Side-chain swaps in an antibody Fv against a Prevotellaceae thioesterase

The target is a thioesterase superfamily protein from Prevotellaceae, and the sequence here may be just one domain of it. The site lies mostly on beta strands, with a loop and a little of a helix.

Target sequence: MTDHELKIEYHHSMPIQLRWMDADAFGHVNNTMYFQYYDTAKMDYFRKVCHEITDKYAIVTVHLDANFMHQVYTKDDEVIVRSAITHIGHTSFTFRQELVGKDGEVKCIGETIMVLFDTDKEKTVAFTPEWRVMIERFEGRKL

Starting Fv: VH: EVQLVESGGVLVKPGGSLKLSCAASGFTFSSYIMSWVRQTPEKRLEWVATIFLNGDRTYYTDDVKGRFTVSRDNARNNLFLQMSHLRSEDTGIYYCSRQNDEGALDFWGRGTTLTVSS VL: DIQMTQSPTSLSVSVGETVTITCRISENIDGMLAWYQQKEGKSPQLLVYAASNLADGVPSRFSGSGSGTQYSLKINSLQSEDFGNYYCQHYELVTSTFGGGTKVEIK

Structure prediction before any mutation:
């Protein structure tokens, strides 16, 4: 969204500690590691907002986009991941996540489309109305 | 602009092995779940296999479990289907396909024909 | 096992007629159903997903409907380019099942 009237409001953030093994020989964090940081933050999101969802079901990525804007260096020791659910579809839901450096600069924007998955039955699961309400209250808007 | 081009289908004797390839272009290949679907000579469509973004999850129809392996090379935009212990009932046109957000197959390749016959 | 019955197996129709194809499934699939068109000598193309959502670029004369165990594809005012085979699909992340197909041919 490029219009001035819409912004993503983030109500969830999580610090991620950077490890030497996350980087190449020049100290640059590998781009693939950003997705692992995002996944960690998604689990923390649900733990804080609605832990029953992840107690019962897996969250499974079915589509992934990322915009890599600036490098992250392990010498910075820590980055912040901000996370929001921006859409709830028929059987899917969308996370928007930002990786933010100590300098306040957005380093990477990720957008993932996910489903709830019952691993025992091997089936996708829709959000209950109760769970939808919990997420909408946290995000402060209808989804 | 999305293109999926399968290759590698040939005539193979029963019990033989073969690897099919699919070259993807016009989209960010690593962002999508990919599937193989085959079409029998009777024109029936049969789902064969599905592979997730990193290749970390793979799923197969029961008929091919233990015989077929789906894989992907995201750096080169290729999807693969390694087949072994081929049977006459594996004969068909094999399509590479891309899943949309809901799991439906929004783009299909042009297919490659496998014939398993003595 | 999920069983899918697609009907009719074939249709002989003229340009301008309205066509309805039905897909019945042995259990409730909660709208996780797609429709595909396959023209002679071509690969399948997605028409409808999630029971009623038209795929990008699909003409508005196509529509999908249904819920639970019964779904339909409707072609209003069939055009000459609409002849071919039509398939329903119940899709899941980890498995899927196709209907047997419906051949739509010129009368």
């Amino acid at each position: 969204m490029t219009d001035h009237e819409l912004k993503i409001e983030y109500h969830h953030s999580m610090p991620i500690q950077l490890r030497w093994m996350d980087a190449d020989a020049f100290g640059h964090v590998n781009n693939t590691m950003y997705f692992q940081y995002y996944d960690t933050a998604k689990m923390d999101y649900f733990r804080k907002v609605c832990h029953e969802i992840t107690d019962k079901y897996a969250i499974v990525t079915v589509h992934l986009d990322a915009n890599f804007m600036h490098q992250v260096y392990t010498k910075d020791d820590e980055v912040i991941v901000r996370s929001a659910i921006t859409h709830i579809g028929h059987t899917s839901f969308t996370f928007r996540q930002e990786l933010v450096g100590k300098d306040g600069e957005v380093k990477c924007i990720g957008e993932t489309i996910m489903v709830l998955f019952d691993t025992d039955k091997e089936k996708t699961v829709a959000f209950t109305p109760e769970w939808r309400v919990m997420i909408e209250r946290f995000e402060g808007r209808k989804l | 602009e999305v293109q999926l081009v399968e290759s590698g289908g040939v005539l193979v004797k029963p019990g033989g092995s073969l690897k099919l390839s699919c070259a993807a272009s016009g989209f960010t290949f690593s962002s999508y779940i990919m599937s193989w679907v085959r079409q029998t000579p009777e024109k029936r469509l049969e789902w064969v296999a599905t592979i997730f973004l990193n290749g970390d999850r793979t799923y197969y129809t029961d008929d091919v479990k233990g015989r077929f392996t789906v894989s992907r090379d995201n750096a080169r935009n290729n999807l693969f289907l390694q087949m072994s212990h081929l049977r006459s009932e594996d004969t068909g046109i094999y399509y590479c396909s891309r899943q949309n957000d809901e799991g439906a197959l929004d783009f299909w390749g042009r297919g490659t024909t496998l014939t398993v016959s003595s | 096992d999920i069983q899918m019955t697609q009907s009719p197996t074939s249709l002989s129709v003229s340009v301008g007629e309205t066509v309805t194809i039905t897909c019945r499934i042995s259990e409730n699939i909660d709208g996780m159903l797609a429709w595909y068109q396959q023209k002679e000598g071509k690969s399948p193309q997605l028409l409808v997903y999630a029971a009623s959502n038209l795929a990008d670029g699909v003409p508005s004369r196509f529509s999908g409907s249904g819920s639970g165990t019964q779904y339909s594809l409707k072609i209003n005012s069939l055009q000459s380019e609409d002849f071919g085979n039509y398939y329903c699909q119940h899709y899941e992340l980890v498995t899927s099942t196709f209907g047997g197909g419906t051949k739509v041919e010129i009368k």

All structures and outcomes here are computed, with a model judging each interface, and nothing is measured. Binder residues are labelled heavy or light and numbered sequentially along each chain. Each candidate is compared with the parent sequence, meaning the best design so far. At the outset, the model cannot place the Fv on the target with confidence.

1. Heavy E102→G is predicted to be neutral. Glycine removes an acidic side chain from CDR-H3 and makes no consistent contact with the target. The parent sequence stays as it is.

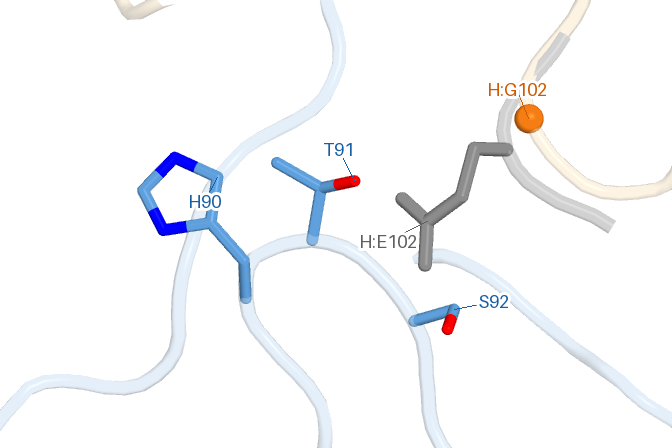
Heavy E102→G with target H90, T91 and S92; in the close-ups, old side chains are gray, new ones orange and target residues blue. The close-ups each come from a single predicted structure, whose polar contacts are dashed; the discussion ignores those that don't recur across predictions.

2. Heavy S31→N is predicted to bind worse and is dropped. It trades one small polar CDR-H1 residue for another, and with placement uncertain both before and after, no contact explains the decline.

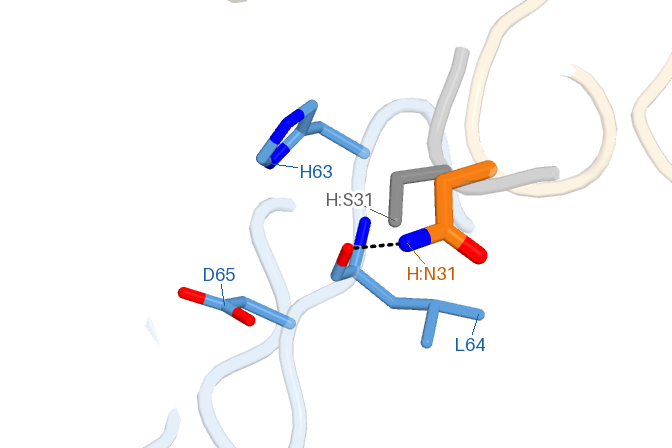
Heavy S31→N with target H63, L64 and D65.

3. Light D30→S is inferior by the score. Removing this CDR-L1 charge leaves the binding mode unresolved, so the cause is unclear and the aspartate stays.

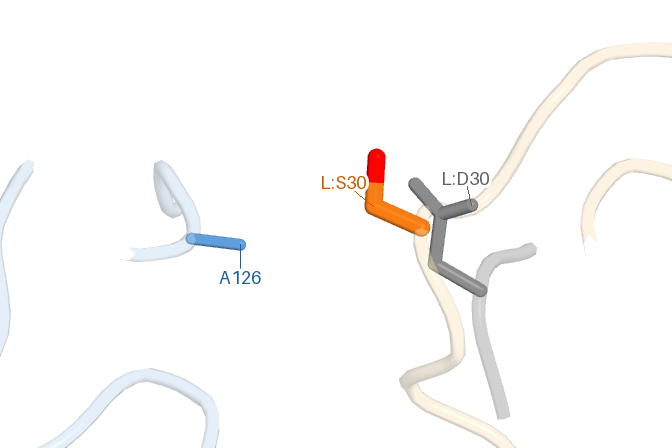
Light D30→S with target A126.

4. With heavy R57→L and light D30→Q together, the modelled interface deteriorates. CDR-H2 and CDR-L1 each lose a charge, the Fv still has no reliable position, and neither swap can be blamed individually. Both are discarded.

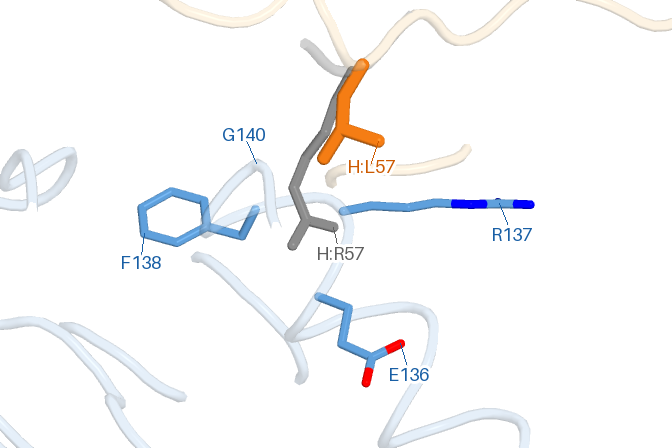
Heavy R57→L with target E136, R137, F138 and G140, the old binder overlaid on the new pose.

5. Heavy S31→Y with heavy I33→L is predicted to be advantageous. A defined binding mode now appears. Heavy Y31 lies against target L64 and D65, and its backbone hydrogen-bonds to target H63 and to the backbone of target L64. Heavy L33 rests on target V62. Backbone pairing beside a hydrophobic contact is a plausible way to anchor a loop on a strand, though the swaps arrive together and share the credit. This becomes the parent sequence.

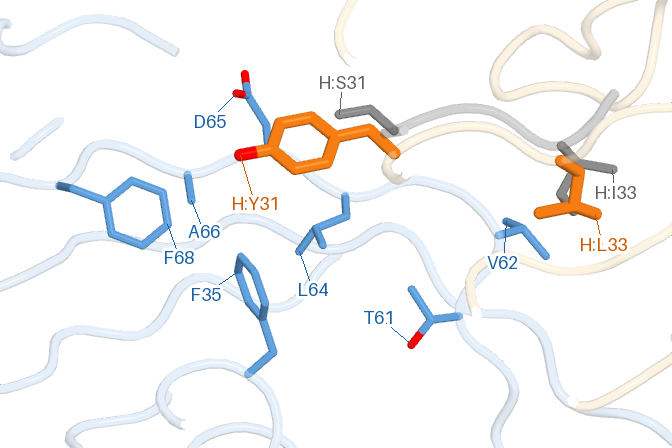
Heavy S31→Y and I33→L with target F35, V62, L64 and D65.

6. Heavy F52→M is predicted to be strongly deleterious. The CDR-H2 phenylalanine sits against target V60, and with methionine the model loses its hold on the pose. Both are hydrophobic, so the ring's flat, rigid shape probably matters. Phenylalanine stays.

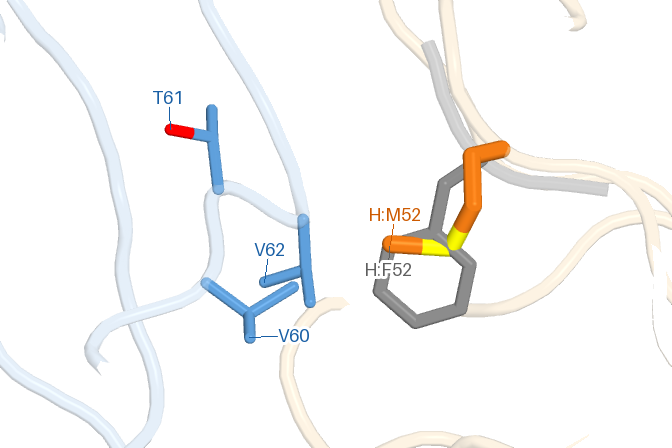
Heavy F52→M with target V60, T61 and V62.

7. Light D30→Q, now on its own, is predicted to bind worse and is not kept. The aspartate touches target H90, whereas the glutamine candidate has no dependable placement. A short acidic group may suit that histidine better than a longer, neutral amide.

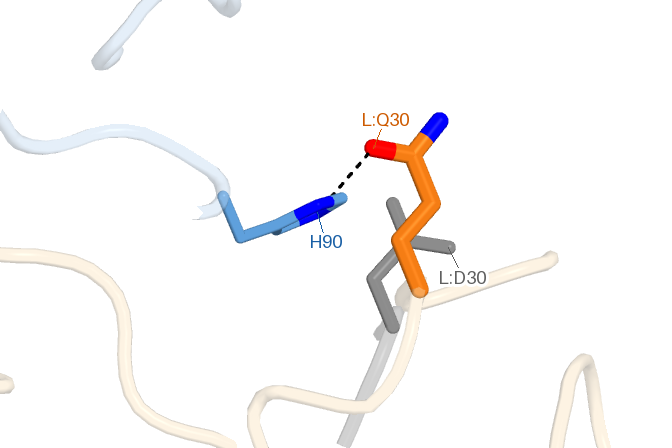
Light D30→Q with target H90.

8. On swapping heavy D101→R, the modelled interface improves greatly. The CDR-H3 aspartate already touches target H63 and I113. Arginine keeps both contacts and adds a salt bridge to target E111, while heavy Y31 picks up a contact with target F35. The likely explanation is that a long, positive side chain complements a glutamate that an aspartate would tend to repel. This is the new parent sequence.

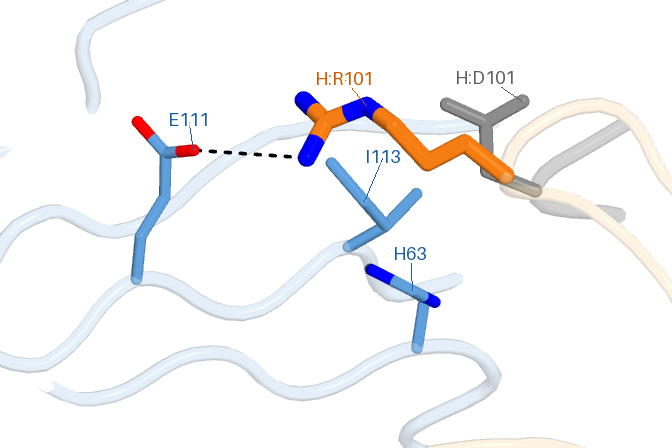
Heavy D101→R with target H63, E111 and I113.

9. Heavy L33→H is predicted to be very damaging. Leucine covers target V62, and with histidine the docking becomes uncertain. A polar ring is presumably a poor partner for that valine, so leucine remains.

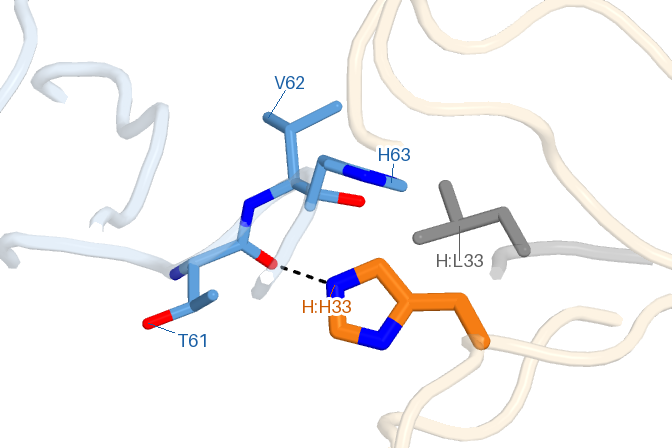
Heavy L33→H with target T61, V62 and H63.

10. Heavy Y31→D is far inferior by the score and is rejected. Tyrosine contacts target F35, L64 and D65 and pairs with the L64 backbone, but the aspartate candidate has no settled pose. Aspartate has the same backbone groups, so the likely problems are lost ring surface and a negative charge near target D65.

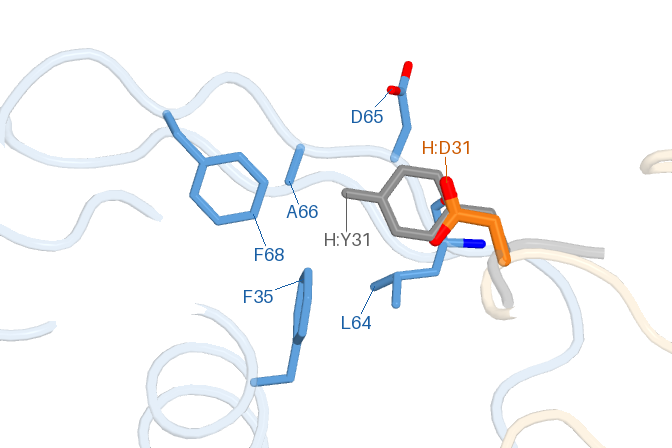
Heavy Y31→D with target F35, L64 and D65.

11. Light D30→R is predicted to bind much worse. The Fv adopts a different pose, in which the arginine touches target H51 and forms a salt bridge with target D55, replacing the aspartate's contact with target H90. A new salt bridge evidently need not make up for leaving the earlier arrangement. The parent sequence is unchanged.

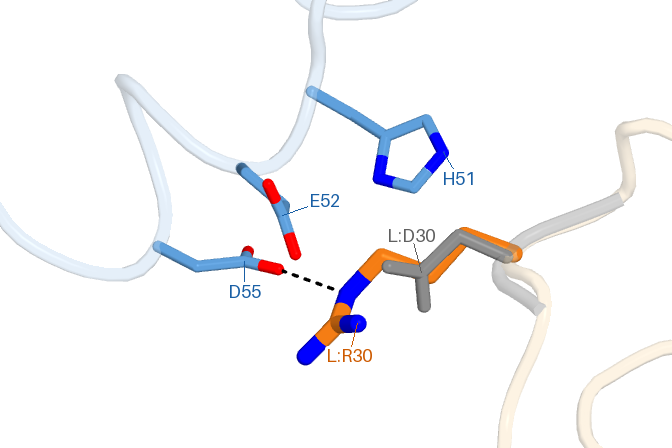
Light D30→R with target H51, E52 and D55, the old binder overlaid on the new pose.

12. Heavy Y31→M combined with light D30→Y is predicted to be highly deleterious. In the parent sequence, heavy Y31 meets target F35, L64 and D65, and light D30 meets target H90. With both replaced, the model cannot position the Fv reliably. Either swap or both could be responsible, and neither is kept.

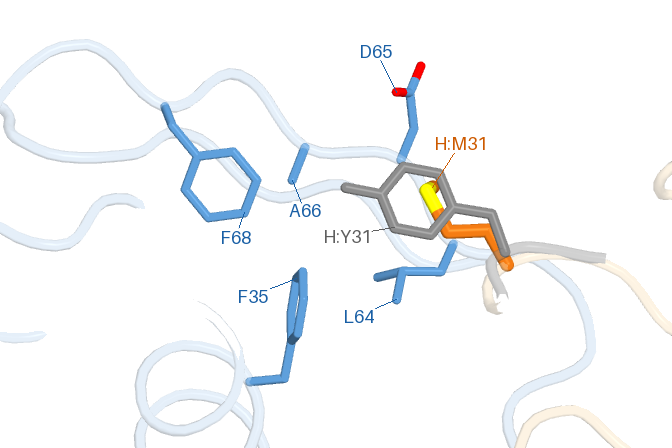
Heavy Y31→M with target F35, L64 and D65, the candidate overlaid on the earlier design's pose.

13. With heavy R57→Y, the modelled interface deteriorates sharply. Both arginine and tyrosine lie against target V60, so the contacts do not account for the drop. Arginine's charge or flexibility may matter, and it is retained.

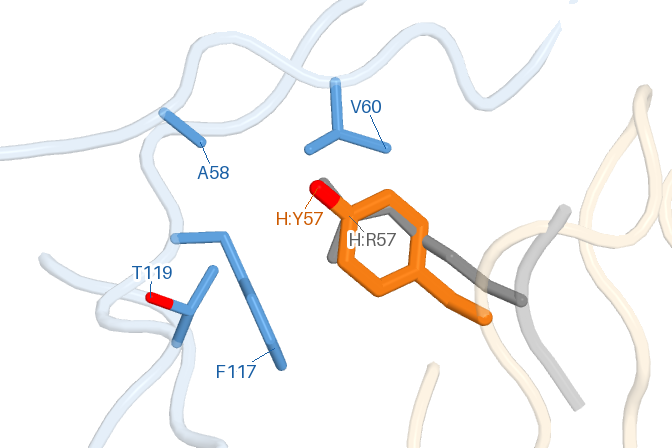
Heavy R57→Y with target A58, V60, F117 and T119.

14. Light L93→F is predicted to be beneficial. The CDR-L3 leucine reaches only target V62, while phenylalanine also reaches target S92 and V115. The larger ring appears to fill out a mostly hydrophobic patch while preserving the original contact. It joins the parent sequence.

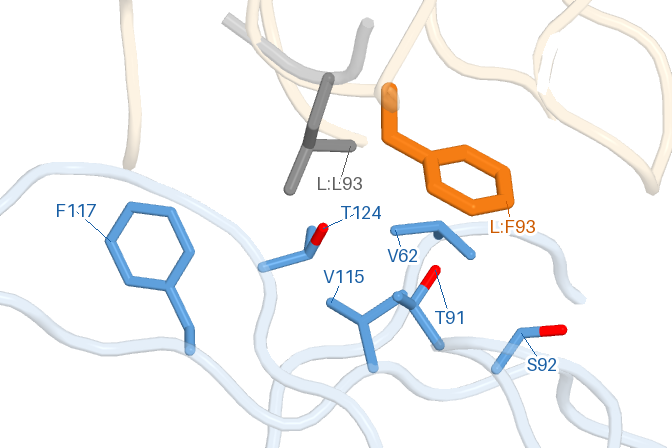
Light L93→F with target V62, S92 and V115.

15. Heavy L53→R is predicted to bind worse. Arginine keeps the CDR-H2 leucine's contact with target T61 and adds target L64, but the hydrogen bond from the heavy Y31 backbone to target H63 disappears. The longer side chain may disturb the neighbouring CDR-H1 loop by more than its extra contact is worth. Leucine stays.

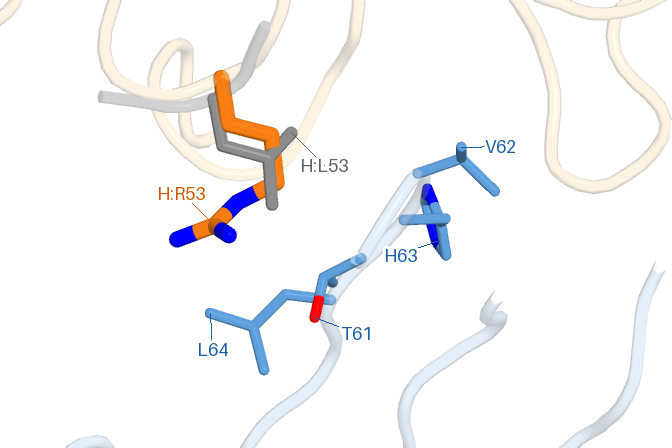
Heavy L53→R with target T61, H63 and L64.

16. Heavy Y32→L plus heavy F52→R is far inferior by the score. Heavy Y32 rests on target H63, which leucine only grazes. Heavy F52 covers target V60 and V62, whereas arginine keeps V60, loses V62 and hydrogen-bonds to the target T61 backbone. Heavy L53 gains contacts with target V62 and L64, but heavy Y31 loses its bond to target H63 and heavy Y59 loses touch with target E122. Removing two rings seems to rearrange the interface, though their effects cannot be separated. Both swaps are dropped.

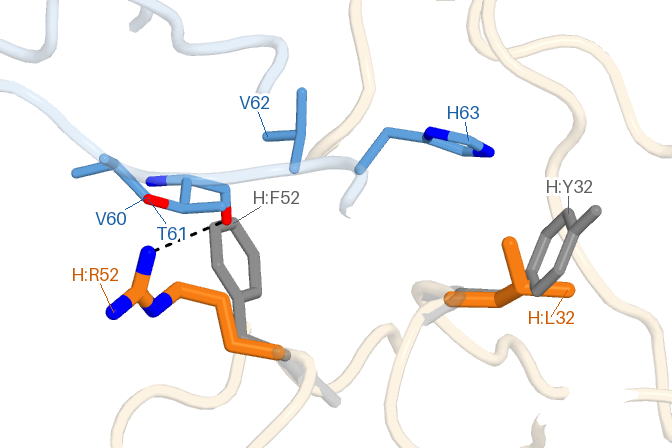
Heavy F52→R and Y32→L with target V60, T61, V62 and H63.

17. Heavy F52→E is predicted to be damaging and is not adopted. Glutamate touches target V60 but gives up V62. Heavy L53 gains target V62 and H63, yet the same heavy Y31 bond and heavy Y59 contact are lost, and heavy D62 ends up near the like-charged target E122. As with methionine and arginine, the inference is that a flexible chain cannot stand in for the ring on this valine surface.

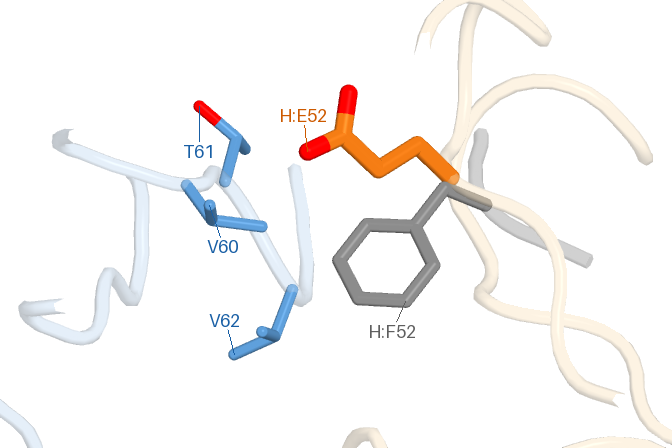
Heavy F52→E with target V60, T61 and V62.

The best design overall is candidate 14, carrying heavy S31→Y, I33→L and D101→R and light L93→F. It is predicted to bind far better than the starting Fv, and its interface is modelled with confidence.

Final Fv: VH: EVQLVESGGVLVKPGGSLKLSCAASGFTFSYYLMSWVRQTPEKRLEWVATIFLNGDRTYYTDDVKGRFTVSRDNARNNLFLQMSHLRSEDTGIYYCSRQNREGALDFWGRGTTLTVSS VL: DIQMTQSPTSLSVSVGETVTITCRISENIDGMLAWYQQKEGKSPQLLVYAASNLADGVPSRFSGSGSGTQYSLKINSLQSEDFGNYYCQHYEFVTSTFGGGTKVEIK

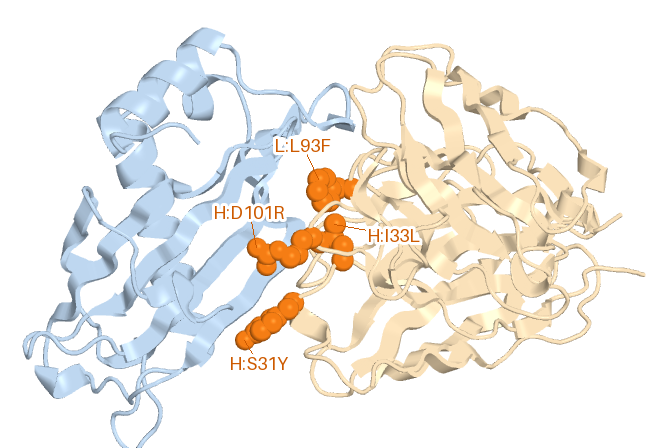
The whole final complex, with the target pale blue, the binder pale orange and side chains that differ from the start as orange spheres.

The predictions favor hydrophobic coverage of the target's strands, centred on V60 and V62. That means a ring at heavy 52 over both valines, leucine at heavy 33 on V62, and phenylalanine at light 93 spanning V62, S92 and V115. Beside these, tyrosine at heavy 31 lies on target L64 and D65, with backbone hydrogen bonds to H63 and L64, and heavy Y32 rests on H63.

Around that core, they favor a long, positive side chain at heavy 101 for target E111, and aspartate at light 30, which hydrogen-bonds to target H90 in the final model. Heavy R57 on target V60 and heavy L53 on T61 are worth keeping. Heavy Y59 and light V94 complete the interface at target F117, with heavy Y59 also touching E122.

They disfavor a polar ring at heavy 33, an acid at heavy 31 or 101, flexible replacements for heavy F52, tyrosine at heavy 57 and charge reversal at light 30. Be wary, too, of any new contact that comes with a changed pose or the loss of heavy Y31's hydrogen bond to target H63.